# A nanobody against a Cellvibrio DUF306 domain-containing protein

Target sequence: MNTRFLLYITIGLMSLTGCAHKNTSTAELVNTYWKLVEIKGTAVAVSDNQREPHMVLNAEQRVAGSDGCNRLMGGYQLSGDSLQFTQMASTRMACLQGASQADLIGVTLPQTARYAIQGEQLELRDASGAIIARFKAVALP

Starting nanobody, numbered sequentially along the chain: QVQLVETGGGLVQPGGSLRLSCTASGFTSSIFLMTWYRQAPGKQRELVAVIFTKSGKTNYTDSVRGRFTISRDNTKNMVYLQMNSLKPEDTAVYYCNVYGSDSWGQGTQVTVSS

Co-folded model of the target and the binder:
């Protein structure tokens, strides 16, 4: 099978060898490093001197991350597609760049009510169903 | 205070392999995850690999996926990075870190050159 058959799998072009295998693994919410790419509809900016905004959820119902300035930490409760962060706290270091983005991340993530994952993309929604954040997985093993 | 010691770097030809080791000490609570970062001259330190300490699950940045493997010795506070199919673009100082720590070791130099 050649590389063009791999490209054609998503388009449904005719193939005598049948379906080619896709790398369609969906990232798991837990045990994935989630890089924040969008918050409240705005693309996340990362300056050279800032930590990468991200979050990680471990198998012990703990969440940790960064808003680009400060560390975030807390717990989570997960049931089906329902996700609730609990007891979220942050460190309080001075923020030379990205302070308003960091503040927005800190107030937005606790509003999470639902999640959905498509491939390596994670979408968080609030109780109204509005998308409040988007993440990209650091590559799956 | 967390102390980190990286070893195993060196000079290697393209296509070669190296195994990095990291010893972490001085931590007072359970470790959430451990990471490898790298920093090439003139570039920001970038994430390379992650291992979640309880589940053993691993994550990799796209540029190393399929070539690098992070692992941990469950009986010791050691983390490893097996680097195969090395490319000149992998040339950097490699650092391990315990998640949530602002302490860094000296790193270990990896140079991939003919």
């Amino acid at each position: 099978m050649n590389t063009r058959f791999l490209l054609y799998i998503t388009i449904g072009l005719m193939s005598l060898t049948g379906c080619a295998h896709k790398n369609t693994s969906t990232a798991e919410l837990v045990n994935t490093y989630w890089k924040l790419v969008e918050i409240k509809g705005t693309a996340v900016a990362v300056s050279d001197n800032q930590r990468e905004p991200h979050m990680v959820l471990n198998a012990e119902q703990r969440v940790a991350g960064s808003d680009g300035c400060n560390r975030l930490m807390g717990g989570y409760q997960l049931s089906g597609d329902s996700l609730q962060f609990t007891q979220m706290a942050s460190t309080r270091m001075a923020c030379l760049q990205g302070a308003s983005q960091a503040d927005l991340i800190g107030v937005t993530l606790p509003q999470t009510a639902r999640y959905a994952i498509q491939g390596e993309q994670l979408e968080l929604r609030d109780a109204s169903g509005a998308i409040i954040a988007r993440f990209k997985a650091v590559a799956l093993p | 205070q967390v102390q980190l010691v990286e070893t195993g770097g060196g000079l290697v030809q393209p296509g070669g392999s190296l195994r990095l080791s990291c010893t972490a000490s001085g931590f007072t609570s359970s470790i959430f995850l451990m990471t490898w970062y790298r920093q090439a001259p003139g570039k920001q330190r970038e994430l390379v690999a992650v291992i979640f300490t309880k589940s053993g699950k691993t994550n990799y940045t796209d540029s190393v996926r399929g070539r690098f493997t992070i692992s941990r010795d469950n009986t010791k506070n050691m983390v490893y990075l097996q680097m195969n199919s090395l490319k000149p673009e992998d040339t950097a100082v490699y650092y391990c870190n315990v998640y949530g720590s602002d302490s860094w070791g000296q790193g270990t130099q990896v140079t991939v050159s003919s």

Every structure and binding effect here is a computational prediction, not a measurement.

## CDR2 and CDR1 at the target's Asn31 and Val56

Q: Does mutating the binder's lysine 57 to asparagine improve binding, or is it a liability?

A: It is a large predicted liability. Lys57 rests against target Asn31, whereas the mutant finds no reliable docking position. Asparagine may be too short to preserve that contact.

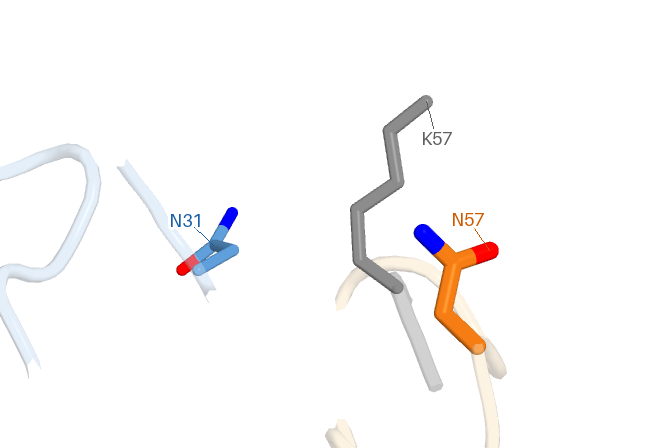
Lysine 57 to asparagine near target Asn31, with the old side chain gray, the new one orange and target residues blue. In every panel, a dashed line is a polar contact in that particular model; the text goes by what most predictions agree on, which may be fewer bonds.

Q: How does phenylalanine 32 to tyrosine affect binding?

A: Predicted binding falls sharply. Phe32 nestles among target Val56, Asn58, Arg62 and Ala64, but the tyrosine variant has no dependable placement. The added hydroxyl may be too bulky or polar here.

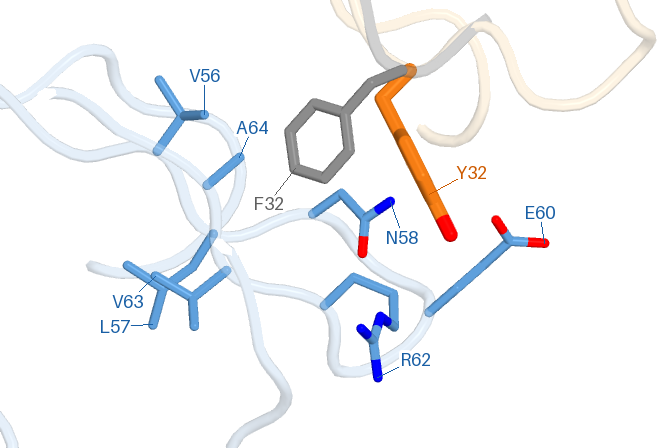
Phenylalanine 32 to tyrosine, overlaid on the parent's pose near target Val56, Asn58, Arg62 and Ala64.

Q: Would you expect phenylalanine 32 to asparagine to help engage the target?

A: No, it should hinder engagement severely. Again no convincing complex emerges. A small polar amide probably cannot replace the ring's nonpolar contact.

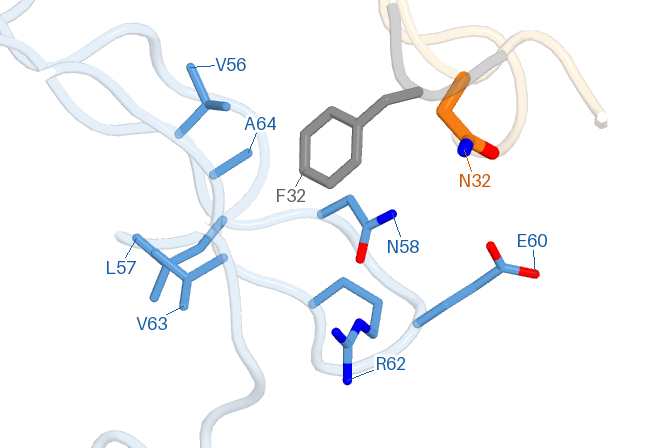
Phenylalanine 32 to asparagine, overlaid on the parent's pose near target Val56, Asn58, Arg62 and Ala64.

Q: Which binds more tightly, the phenylalanine 32 to methionine variant or its parent, the best design so far?

A: The variant, by prediction, so it becomes the parent. Met32 touches the same four target residues. Its advantage may be a flexible, nonpolar chain that fits them more closely.

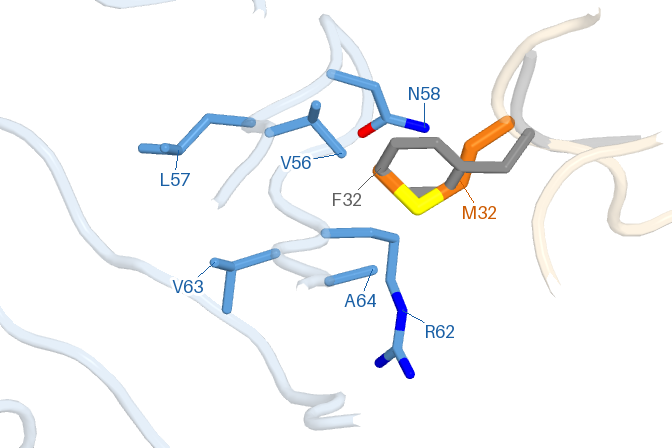
Phenylalanine 32 to methionine beside target Val56, Asn58, Arg62 and Ala64.

## CDR3 at the target's Arg71

Q: Mutating glycine 100 to aspartate makes a better binder: agree or disagree?

A: Agree, predicted binding improves, and the mutation is kept. The local contacts do not explain why: Gly100's backbone hydrogen-bonds to target Arg71, which Asp100 only grazes.

Elsewhere, binder Tyr37 gains a hydrogen bond to target Tyr33, and binder Gln44 moves from target Asp48 to Val46. Binder Asn59 loses its bond to target Tyr33's backbone, and binder Arg65 its salt bridge to target Glu120.

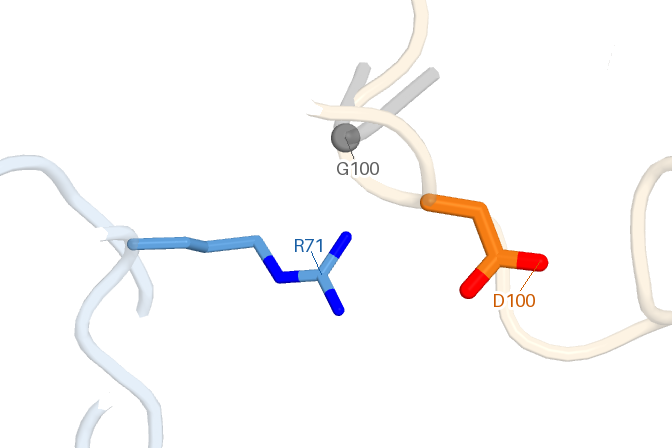
Glycine 100 to aspartate beside target Arg71.

## CDR2 and CDR1 at the target's Glu60 and Val56

Q: What consequence does lysine 54 to arginine have for binding?

A: Predicted binding becomes weaker. Both side chains lie against target Glu60 and form a salt bridge with it, leaving the loss unexplained.

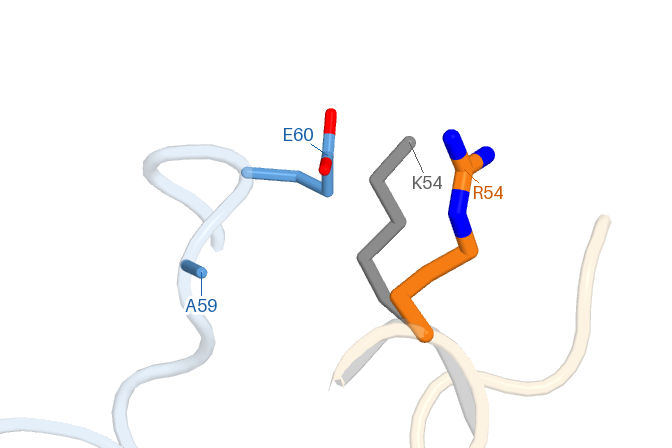
Lysine 54 to arginine beside target Ala59 and Glu60.

Q: Do isoleucine 31 to aspartate and leucine 33 to lysine together improve binding, or are they a liability?

A: They are a major predicted liability. In the parent, Ile31 makes no lasting target contact and Leu33 leans on target Val56; the mutant has no credible bound arrangement. A charge against valine could be costly, but neither mutation is tested alone.

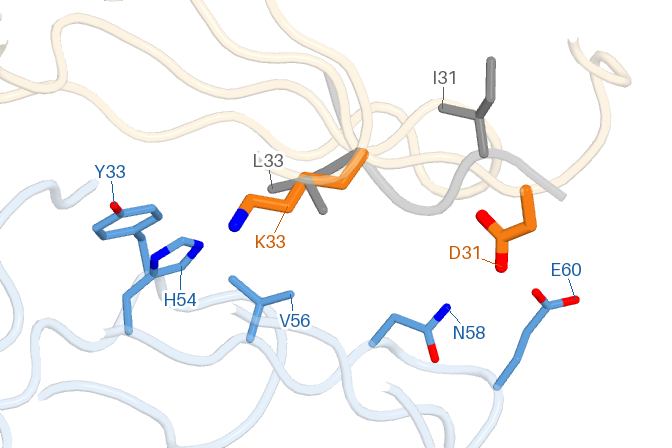
Isoleucine 31 to aspartate and leucine 33 to lysine, overlaid on the parent's pose near target Tyr33, His54 and Val56.

## CDR2 at the target's tail, CDR3 at its Arg51 and His54

Q: How does binding respond to threonine 58 to lysine with tyrosine 99 to glycine?

A: Predicted binding is enhanced, and both mutations carry forward. Position 58 only brushes target Pro141, before and after. Gly99 retains a backbone hydrogen bond to target Arg71 but gives up tyrosine's contacts with target His54, Ala64 and Gly65.

Binder Asp100 gains a backbone hydrogen bond to target Arg51. In this design it also forms a salt bridge with Arg51 and hydrogen-bonds to target His54 and Gly65. Binder Leu47 and Asn59 gain contact with target Val138 and Pro141, respectively, while binder Val50 leaves target Tyr33. Removing the ring may make room for Asp100, though neither mutation can be credited separately.

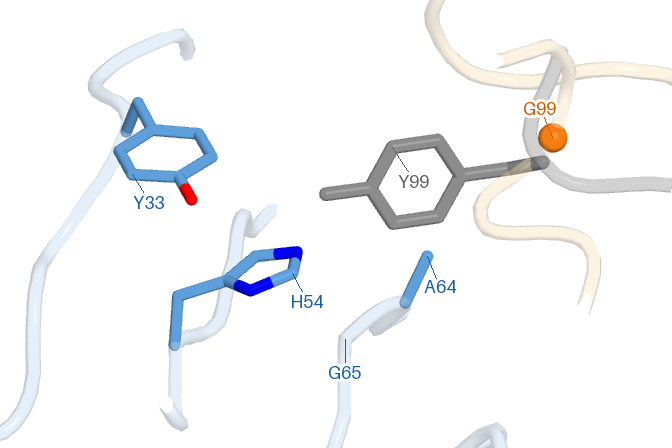
Tyrosine 99 to glycine near target Tyr33, His54, Ala64 and Gly65.

Q: Should asparagine 97 to tyrosine help the binder engage?

A: No, it is expected to hinder engagement greatly. Asn97 hydrogen-bonds to target Arg51, whereas Tyr97 makes no consistent contact. Binder Asp100's backbone bond to Arg51 also disappears, and new contacts in CDR1 and CDR2 fail to compensate. The ring may disturb the loop's fit around the arginine.

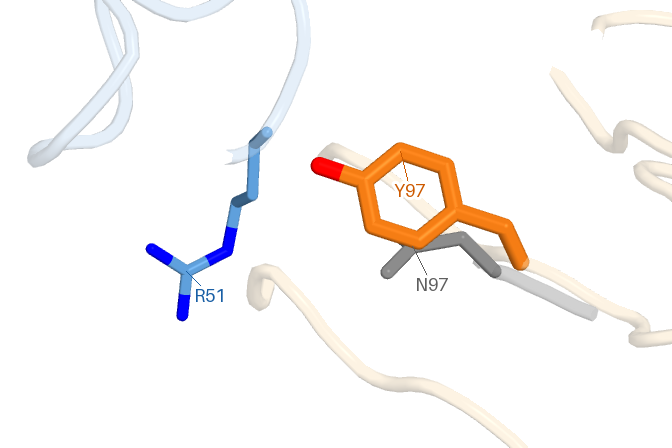
Asparagine 97 to tyrosine near target Arg51.

Q: Which binds more tightly, the parent or a variant with glycine 99 to proline and serine 101 to proline?

A: The parent, by a wide predicted margin. The backbones of Gly99 and Ser101 hydrogen-bond to target Arg71 and Arg51, respectively, and the mutant cannot be docked reliably. Proline restricts the backbone and lacks an amide hydrogen, so either mutation could disrupt the loop.

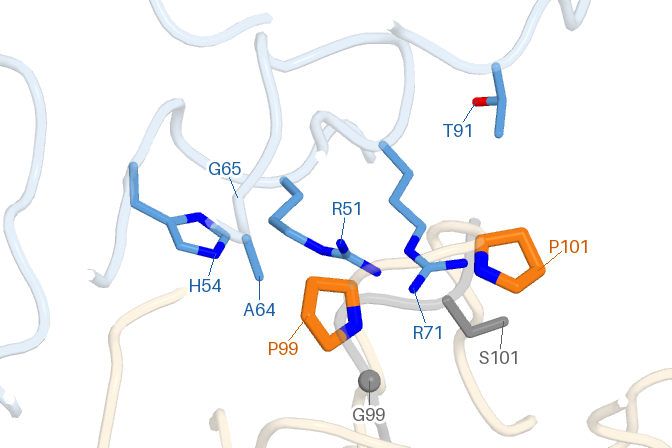
Glycine 99 and serine 101 to proline, overlaid on the parent's pose near target Arg51 and Arg71.

## CDR1 around the target's Val56

Q: Mutating leucine 33 to isoleucine makes a better binder: agree or disagree?

A: Disagree; predicted binding is about equal, so the parent stays. Isoleucine preserves the contact with target Val56, which binder Met32 now touches too. One branched nonpolar chain apparently substitutes for another.

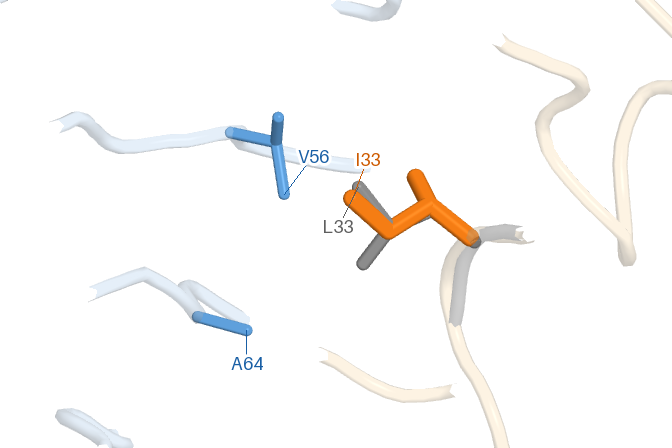
Leucine 33 to isoleucine beside target Val56 and Ala64.

Q: What does leucine 33 to valine do to binding?

A: Predicted binding is essentially unchanged, and leucine stays. The smaller valine still reaches target Val56, as does binder Met32, although binder Asp100 loses its packing against target His54 and its bond to target Gly65. Position 33 seems tolerant of modest size changes.

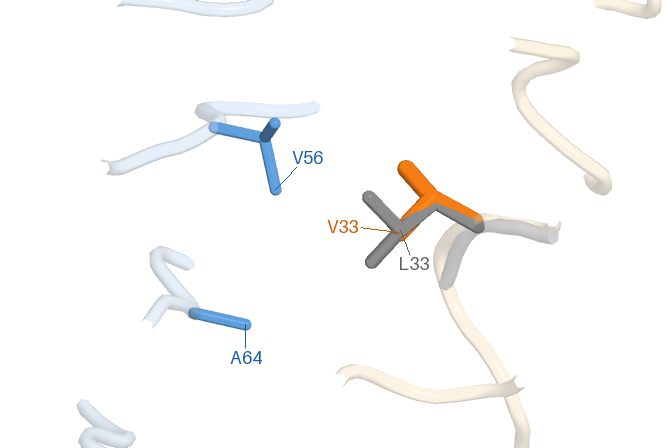
Leucine 33 to valine beside target Val56 and Ala64.

Q: Is serine 29 to proline an improvement or a liability?

A: Neither; it is predicted to be neutral and is not kept. Ser29 only skims target Arg71 and Pro29 has no persistent contact, so little seems at stake.

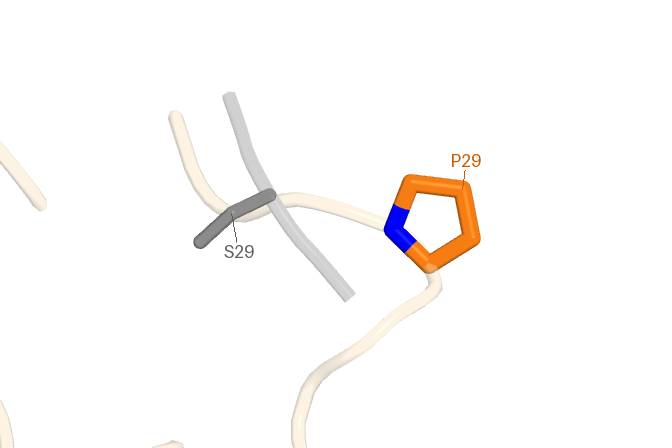
Serine 29 to proline, with the parent overlaid on the new pose and no target residue close enough to draw.

## CDR3's acidic residues and CDR1

Q: How does aspartate 100 to isoleucine affect binding?

A: Predicted binding drops steeply. Asp100 links target Arg51, His54 and Gly65, while Ile100 holds no stable contact. The binder shifts, losing contacts with target Tyr33, Val138 and Pro141. A hydrocarbon side chain cannot form salt bridges or hydrogen bonds, which probably leaves the loop unanchored.

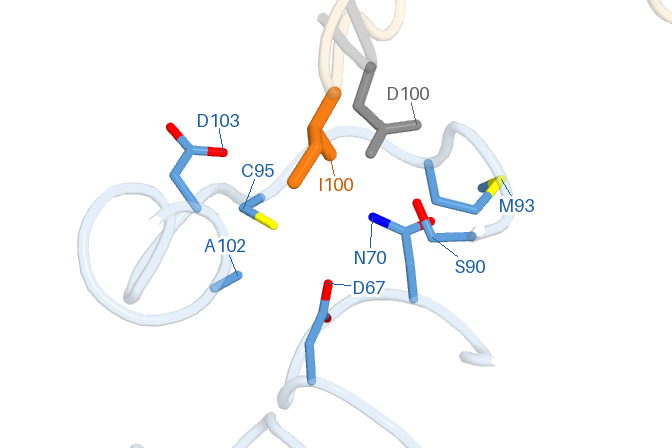
Aspartate 100 to isoleucine, with the parent overlaid on the new pose near target Asp67, Asn70, Met93 and Cys95.

Q: Would you expect leucine 33 to aspartate with aspartate 102 to glutamate to help engagement?

A: No, they should hinder it badly, and no trustworthy complex is predicted. In the parent, Leu33 contacts target Val56, while Asp102 hydrogen-bonds to target Thr91 and Arg71's backbone and rests on target Met93. A charge beside valine or an overlong acid could be responsible; this step cannot separate them.

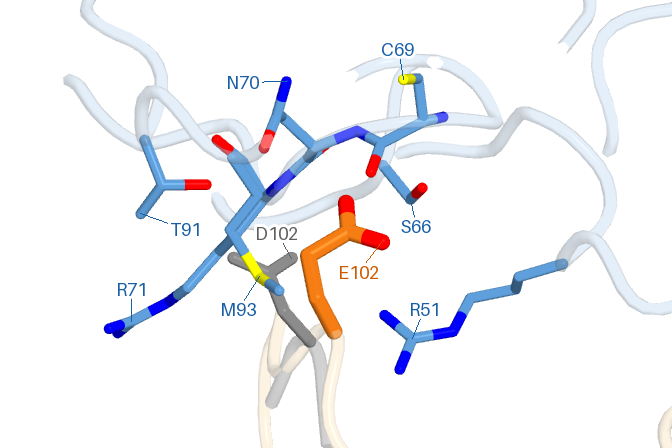
Aspartate 102 to glutamate, overlaid on the parent's pose near target Arg71, Thr91 and Met93.

## What this target wants

The best design combines phenylalanine 32 to methionine, threonine 58 to lysine, tyrosine 99 to glycine and glycine 100 to aspartate. It is predicted to bind far better than the starting nanobody.

Final sequence: QVQLVETGGGLVQPGGSLRLSCTASGFTSSIMLMTWYRQAPGKQRELVAVIFTKSGKKNYTDSVRGRFTISRDNTKNMVYLQMNSLKPEDTAVYYCNVGDSDSWGQGTQVTVSS

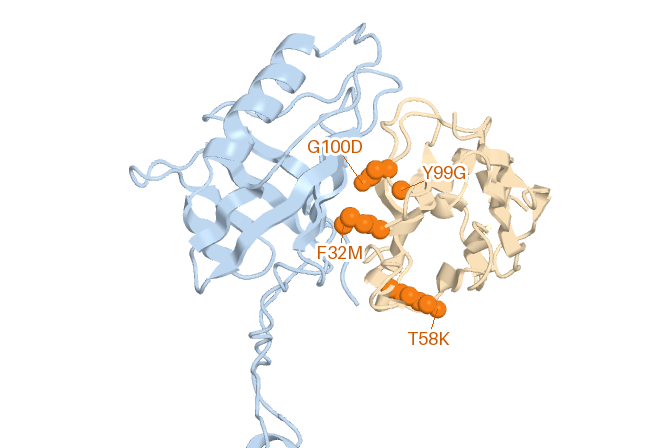
The final complex, with the target pale blue, the binder pale orange and side chains that differ from the start as orange spheres.

The predictions favor nonpolar CDR1 contacts: methionine at binder position 32, against target Asn58, Arg62, Val63 and Ala64, and leucine, isoleucine or valine at 33, against target Val56. In CDR2 they favor lysine at 54 and 57, beside target Glu60 and Asn31. Binder Tyr37, Leu47 and Phe52 add packing around target residues 31 to 33, while binder Asn59, Tyr60 and Arg65 hold the target's tail.

In CDR3 they favor a compact, polar loop, with Asn97, Gly99, Asp100, Ser101 and Asp102 hydrogen-bonding around target Arg51, His54 and Arg71.

They disfavor tyrosine or asparagine at binder position 32, arginine at 54, asparagine at 57, tyrosine at 97 and isoleucine at 100. Charges at 31 or 33, prolines at 99 and 101, and glutamate at 102 also look risky, though each is seen only in a double mutant.